# Side-chain edits in an antibody Fv against glutaredoxin

Target, glutaredoxin: MADIMLYTLSTCGHCKRTKALLKECDVEYKSTDVDLLEGEEREETIAEVKKCNPRLSFPTLVIGDTVIVGFKENEIREALGK

Starting Fv: VH: QVQLQESGPGLVKPSETLSLTCTVSGFIDNNGGYHWVRQAPGKGLEWLGVINYFGSPVYNTPFTSRLTISVDTSKNQFSLKLSSVTAADTAVYYCARDDNAVPVHWGQGTLVTVSS VL: EIVLTQSPDFQSVTPKEKVTITCRASQSVSRDLHWYQQKPDQSPKLLIKHASELQSGIPSRFSGSGSGTDFTLTINSLEAEDAATYYCQQMSITSLTFGQGTKLEIK

Modelled complex:
Amino acid sequence: MADIMLYTLSTCGHCKRTKALLKECDVEYKSTDVDLLEGEEREETIAEVKKCNPRLSFPTLVIGDTVIVGFKENEIREALGK
Amino acid sequence: QVQLQESGPGLVKPSETLSLTCTVSGFIDNNGGYHWVRQAPGKGLEWLGVINYFGSPVYNTPFTSRLTISVDTSKNQFSLKLSSVTAADTAVYYCARDDNAVPVHWGQGTLVTVSS
Amino acid sequence: EIVLTQSPDFQSVTPKEKVTITCRASQSVSRDLHWYQQKPDQSPKLLIKHASELQSGIPSRFSGSGSGTDFTLTINSLEAEDAATYYCQQMSITSLTFGQGTKLEIK
Repeated sequence: MADIMLYTLSTCGHCKRTKALLKECDVEYKSTDVDLLEGEEREETIAEVKKCNPRLSFPTLVIGDTVIVGFKENEIREALGK
Repeated sequence: QVQLQESGPGLVKPSETLSLTCTVSGFIDNNGGYHWVRQAPGKGLEWLGVINYFGSPVYNTPFTSRLTISVDTSKNQFSLKLSSVTAADTAVYYCARDDNAVPVHWGQGTLVTVSS
Repeated sequence: EIVLTQSPDFQSVTPKEKVTITCRASQSVSRDLHWYQQKPDQSPKLLIKHASELQSGIPSRFSGSGSGTDFTLTINSLEAEDAATYYCQQMSITSLTFGQGTKLEIK
């Protein structure tokens, strides 16, 4: 099982759709609401997101070496093998 | 429904800076990116760049030295400045908002002519 | 940079014909390929997103297919109001590009 990291915003509709899809697929993942972070942790997390998604847009989903920006059901399922 | 409207001078002199503003109905939010796209007369669409609610722009490579995109969430506006213009910068300029990283809401466009 | 090459550049078409426009990407864009229609003096209008998803409000005669590098926009029974220029578009992590456009005119 590849490591799965999901960067989100707390008010983002597509982020909620992505979380719902990951739950439906019954996968374990880590997530963080970047807009709720403060100080150094926020800055570090923003820098992490920018390394894989320079647009700094959400959701940003990392599955192993694959980066999926936005809610893209077919691409997400393909990356998960579901 | 999101509506966008471009505004700014329709005529700019060579070597000067082209400056445009896009006003977004309602508010600029963190659920989409805000784009500038242009189209020279009789030509195709050319992406200039995008900015998000946090003010982090990404520019199309040929424009990185001349283009500045900024956002003012308190005014529900984002802006374009293109320096050192020539006649080649004459175009209709569109602003757009994406939905799920796909530009879907477009302004009506504004023609900017670069001429002496 | 990902280059999108459309074919044909121009096509003269008859109403009710099936029309096919292709878009080839210089490298894989997976399903991140979108189609726009633009009529004279109008802003672009999204038709198809993510290769095959019909945008809300777009007539069902429009469809899209493909994945990777080769994509197709199909108009199954052309109507007169479909005379326009059509663009494919991709959005990679670092850039957004458009194809050069395909102009459809009515005979």

Antibody residues are marked HC (heavy chain) or LC (light chain), and unmarked residues belong to the target. Numbering runs sequentially along each chain, without an antibody numbering scheme.

The site is built largely from target loops. The HC faces Leu9, Cys12 and the helix residue His14, the loop from Pro54 to Phe58, and Gly70 and Phe71. The LC also reaches Pro54 and Arg55, along with the strand carrying Val67 and the region around Lys72 and Asn74.

Nothing here was measured in a lab: the structures are computed, and each outcome reflects a prediction of the interface. Each step edits the current lead, the best design so far, beginning with the starting Fv.

## Step 1: LC Ile93 to Met

LC Ile93, in CDR-L3, rests against target Pro54 and Val67. With Met in its place, predicted binding is essentially unchanged. The longer side chain keeps Val67 and trades Pro54 for Asn53 and Val69, while smaller shifts appear in the HC. One hydrophobic residue seems to serve about as well as the other, and Ile stays.

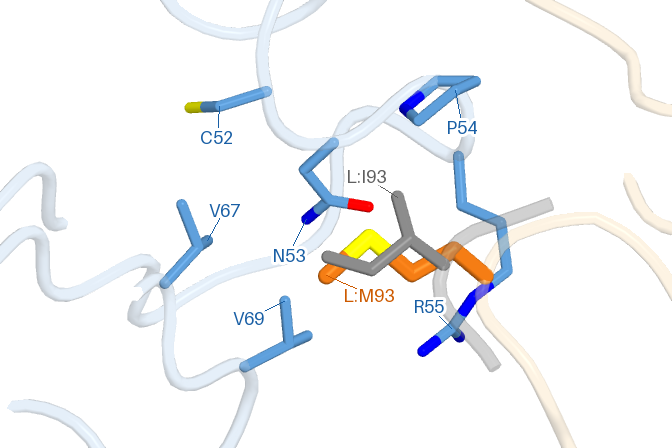
LC Ile93 to Met, with the old side chain gray, the new one orange, and target residues including Asn53, Pro54, Val67 and Val69 blue. In every panel, a dashed line is a polar contact in that particular model; the text follows the consensus of the predictions, so the two can differ.

## Step 2: LC Ser30 to Gly

This edit removes a CDR-L1 side chain that only grazes target Glu75. It makes little difference to predicted binding. Gly has no lasting contact with the target, and the serine probably contributes little in this setting. The edit is not kept.

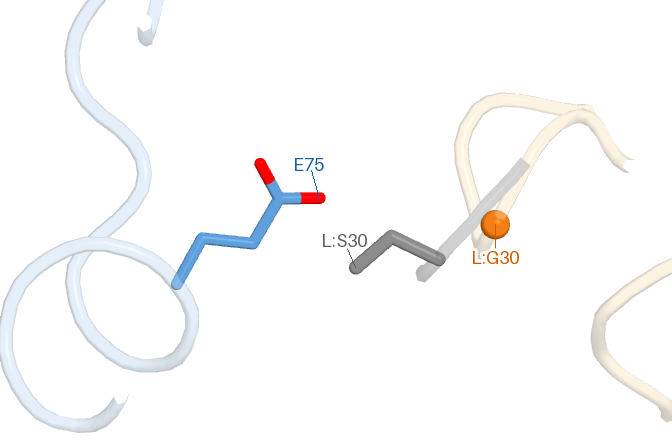
LC Ser30 to Gly, beside target Glu75.

## Step 3: HC Asn52 to Ser

In CDR-H2, HC Asn52 hydrogen-bonds to the backbone of target Arg55 and Leu56. Ser brings a large predicted gain, and this variant becomes the current lead.

Ser keeps the bond to Arg55 and lies against Leu56. Nearby, HC Ser56 gains a hydrogen bond to the Pro54 backbone and HC Asn31 meets Phe58, although HC Asn30 eases away from Leu9. The shorter side chain may let both HC loops settle closer to the target.

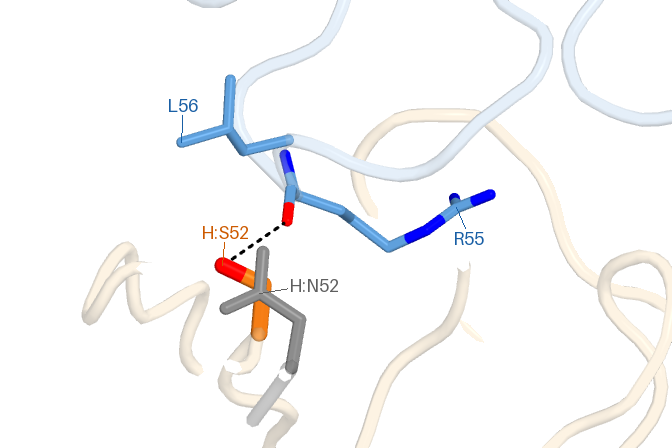
HC Asn52 to Ser, with target Arg55 and Leu56.

## Step 4: HC Gly32 to Thr

HC Gly32, in CDR-H1, makes only faint contact with target Ser57. Thr here is predicted to impair binding. It finds no stable partner, and LC Ile93 loses a backbone hydrogen bond to Arg55. The loop may need glycine's small size or its unusual backbone freedom, so Gly is retained.

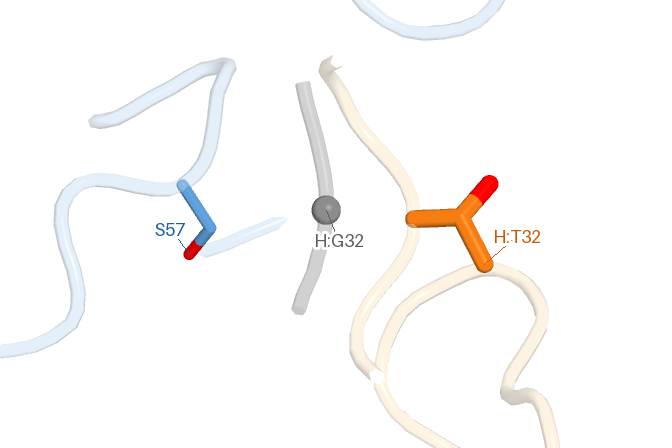
HC Gly32 to Thr, near target Ser57.

## Step 5: HC Asn100 to Lys

HC Asn100, in CDR-H3, nestles against target His14, Gly70 and Phe71 and hydrogen-bonds to the Phe71 backbone. Lys causes a large predicted loss and is dropped. The variant cannot be placed reliably on the target, so its contacts are unknown. A long, charged side chain plausibly fits poorly where a compact amide meets the backbone.

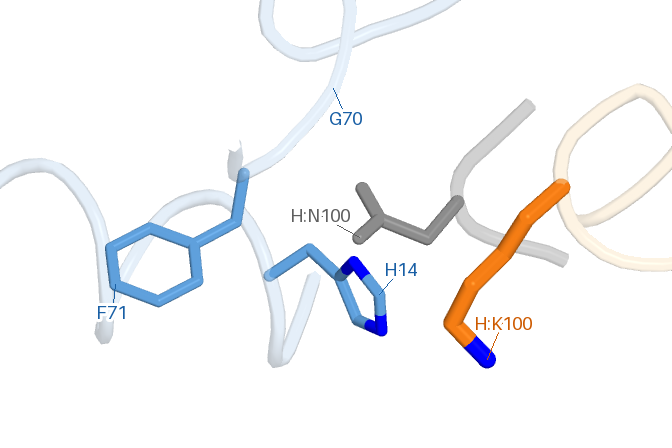
HC Asn100 to Lys, with target His14, Gly70 and Phe71.

## Step 6: HC Ala101 to Thr

The next CDR-H3 residue, HC Ala101, brushes target Arg55 and Val69. Predicted binding is reduced with Thr, and Ala stays.

Thr reaches Lys72, but its neighbors shift. HC Asp99 now bonds to His14 through its backbone instead of its side chain, and HC Asn100 gains a bond to the Phe58 backbone while losing its packing against Phe71. In this lead, the rearrangement may cost more than the added contact provides.

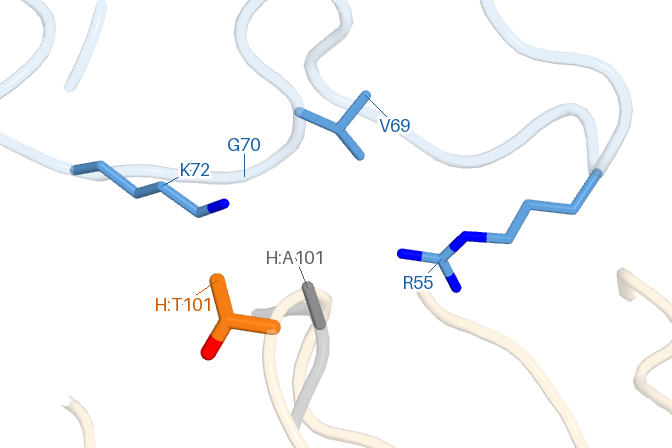
HC Ala101 to Thr, among target Arg55, Val69, Gly70 and Lys72.

## Step 7: HC Gly32 to His

HC Gly32, just within reach of target Ser57, now receives an imidazole ring. The result is a predicted loss, leaving the current lead as it is. His makes no persistent contact, and HC Asn31 comes off Phe58 as HC Asn30 returns to Leu9. Since Thr also does poorly, added bulk or lost flexibility is the likely cause.

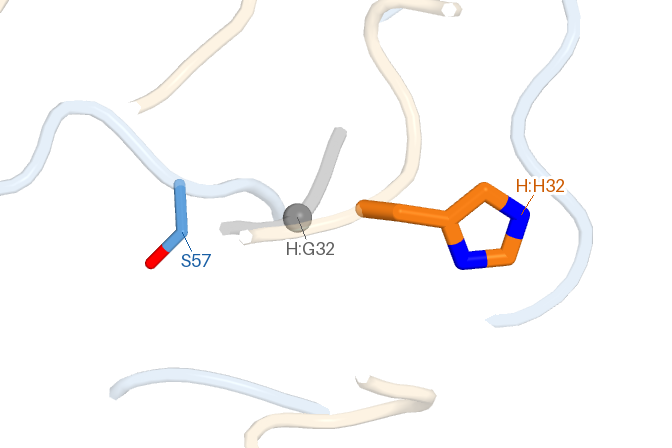
HC Gly32 to His, near target Ser57.

## Step 8: HC Asp99 to Ile

HC Asp99, in CDR-H3, forms a hydrogen bond with target His14. Replacing it with Ile is predicted to impair binding, so Asp remains. Ile only skims His14, while HC Asn31 loses its packing with Phe58 and HC Ser52 with Leu56. A hydrocarbon side chain cannot hydrogen-bond to histidine, which probably explains part of the loss.

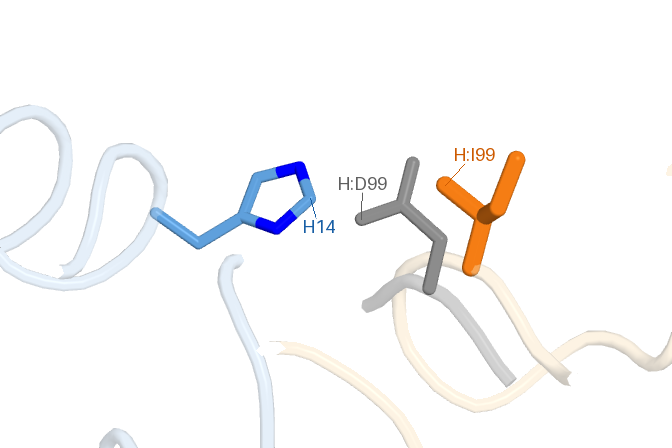
HC Asp99 to Ile, beside target His14.

## Step 9: HC Asn31 to Ser

HC Asn31, in CDR-H1, touches target Leu9, Cys12 and Phe58, and its backbone hydrogen-bonds to that of Phe58. Predicted binding is improved with Ser, which joins HC Ser52 in the current lead.

Ser gives up Leu9 but keeps Cys12, Phe58 and the backbone bond. No new contact explains the gain, though a smaller side chain may fit more easily where the two backbones meet.

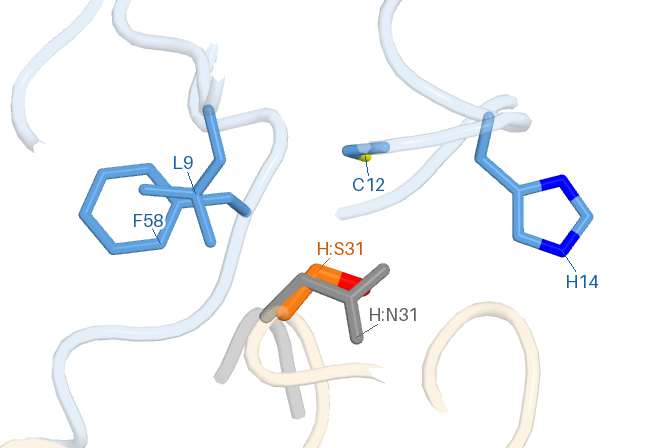
HC Asn31 to Ser, with target Leu9, Cys12, His14 and Phe58.

## Step 10: HC Asn100 to Met

HC Asn100 still sits against target His14, Gly70 and Phe71, bonded to the Phe71 backbone. With Met, predicted binding is sharply reduced, and Asn is kept. Met touches His14 and Phe71 but loses Gly70 and the hydrogen bond. Because Met is neutral, charge alone is unlikely to explain the Lys result: the position seems to need a short, polar side chain.

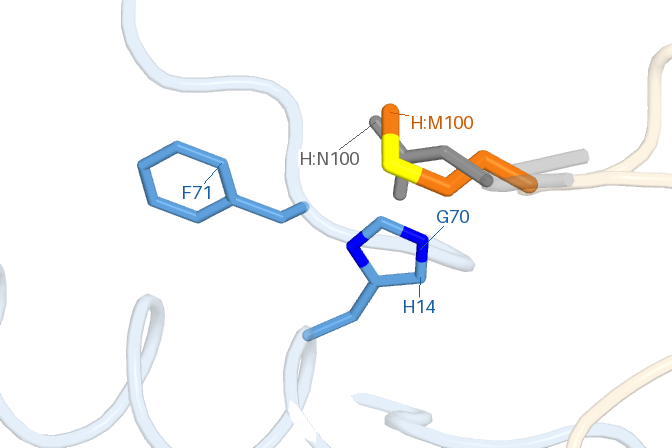
HC Asn100 to Met, with target His14, Gly70 and Phe71.

## Step 11: HC Asp98 to Glu

HC Asp98, in CDR-H3, has no consistent contact with the target. Lengthening it to Glu is predicted to improve binding, and the edit is carried forward. Glu forms a salt bridge with Arg55. The charge is the same, so the extra methylene probably supplies the reach that Asp lacks.

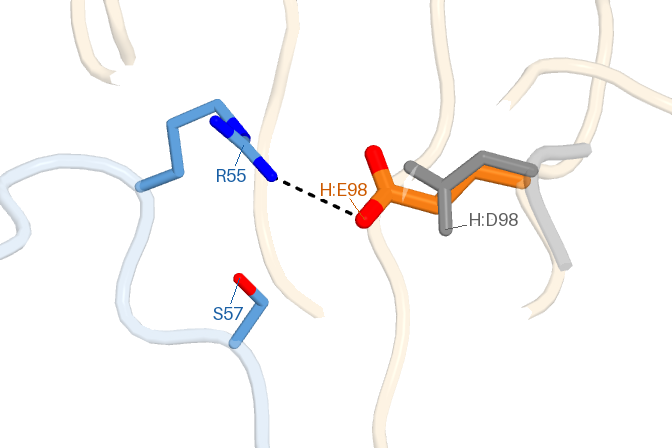
HC Asp98 to Glu, with target Arg55 and Ser57.

## Step 12: HC Ser31 to Leu

HC Ser31 lies against target Cys12 and Phe58 and shares a backbone hydrogen bond with the latter. Leu gives a predicted loss, so Ser stays. Those contacts disappear, leaving a glancing touch on Leu9, although HC Phe54 picks up Ile46. As the comparison with Asn suggests, a larger residue here may hinder close approach.

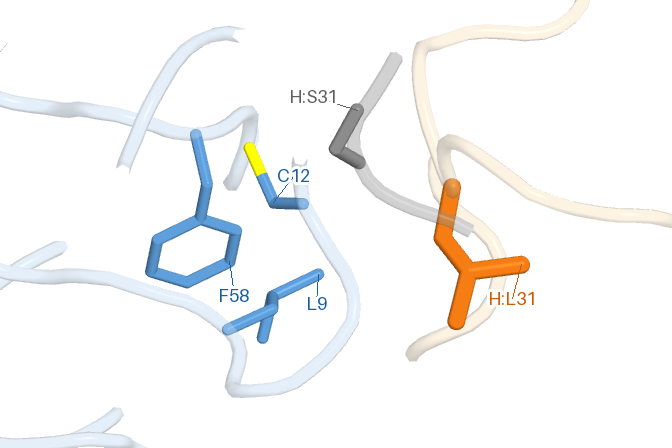
HC Ser31 to Leu, with target Leu9, Cys12 and Phe58.

## Step 13: HC Asn30 to Met

In the current lead, HC Asn30 of CDR-H1 makes marginal contact with target Leu9. Met leaves predicted binding about the same. Its contact with Leu9 is just as marginal, so the added hydrophobic surface apparently goes unused. Asn is retained.

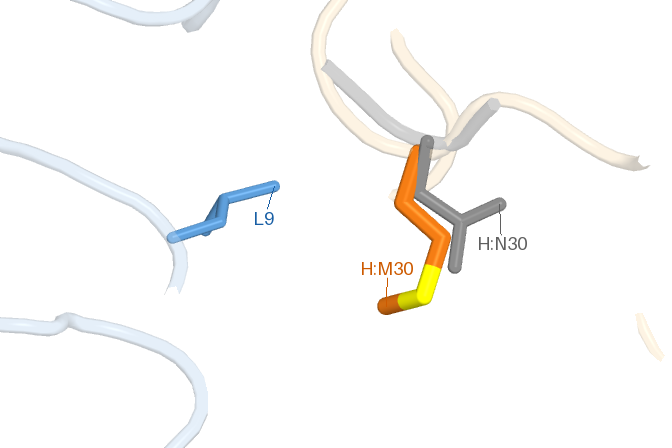
HC Asn30 to Met, near target Leu9.

## Step 14: HC Ala101 to Thr

This edit recurs on a lead that now includes HC Ser31 and HC Glu98, where HC Ala101 lightly touches target Arg55, Val69 and Lys72. Predicted binding is effectively unchanged, and Ala remains.

Thr presses against Val69 and Lys72 while HC Asn100 loses Gly70, perhaps an even trade. The contrast with step 6 suggests that the effect depends on the surrounding sequence, though neither intervening edit can be singled out.

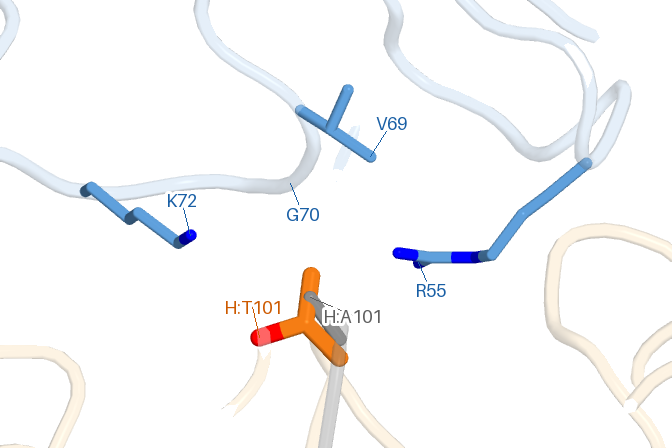
HC Ala101 to Thr, with target Arg55, Val69, Gly70 and Lys72.

## Step 15: LC Thr94 to Asp

LC Thr94, in CDR-L3, leans on target Pro54. Asp yields no clear predicted gain or loss and is not adopted. Contact with Pro54 fades, LC Ile93 leaves Val67 and Val69, and LC Arg31 loses its backbone bond to Glu75. The contacts do not explain why these losses cost so little.

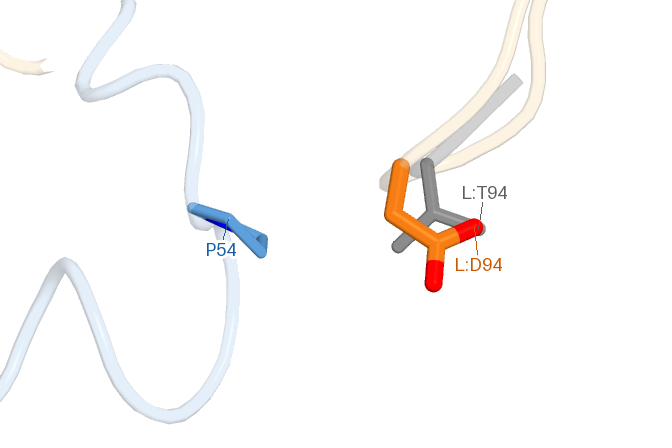
LC Thr94 to Asp, beside target Pro54.

## The final design

The best design carries HC Asn52 to Ser, HC Asn31 to Ser and HC Asp98 to Glu, with the LC unaltered. Its predicted binding is greatly improved over the start, and its interface is modelled with confidence.

Final Fv: VH: QVQLQESGPGLVKPSETLSLTCTVSGFIDNSGGYHWVRQAPGKGLEWLGVISYFGSPVYNTPFTSRLTISVDTSKNQFSLKLSSVTAADTAVYYCAREDNAVPVHWGQGTLVTVSS VL: EIVLTQSPDFQSVTPKEKVTITCRASQSVSRDLHWYQQKPDQSPKLLIKHASELQSGIPSRFSGSGSGTDFTLTINSLEAEDAATYYCQQMSITSLTFGQGTKLEIK

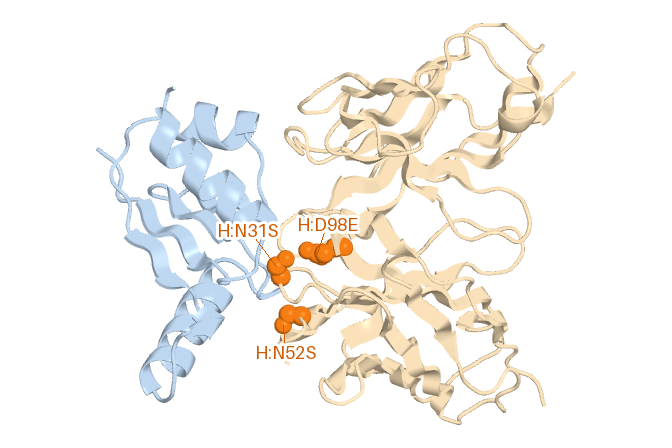
The final complex, with the target pale blue, the binder pale orange, and side chains that differ from the start as orange spheres.

## What this target wants from a binder

The predictions favor small residues facing the target loop from Pro54 to Phe58: Ser at HC 52 against Leu56, Ser at HC 31 against Cys12 and Phe58, and Gly at HC 32.

In CDR-H3, they favor polar side chains of matching length. HC Glu98 reaches target Arg55, HC Asp99 bonds to His14, and HC Asn100, the most sensitive position tested, bonds to the Phe71 backbone.

HC Phe54 against Leu9 and Phe58, HC Val50 and LC Met91 against Arg55, and the salt bridge from LC Asp32 to Lys72 also support the modelled interface, but their preferences are untested. HC 30 and LC 30, 93 and 94 each tolerate the one alternative tried.

The predictions argue against bulk at HC 31, 32 and 52, a hydrophobic replacement at HC 99, and especially long side chains at HC 100. At HC 101, Ala is the safer choice, since Thr is at best neutral.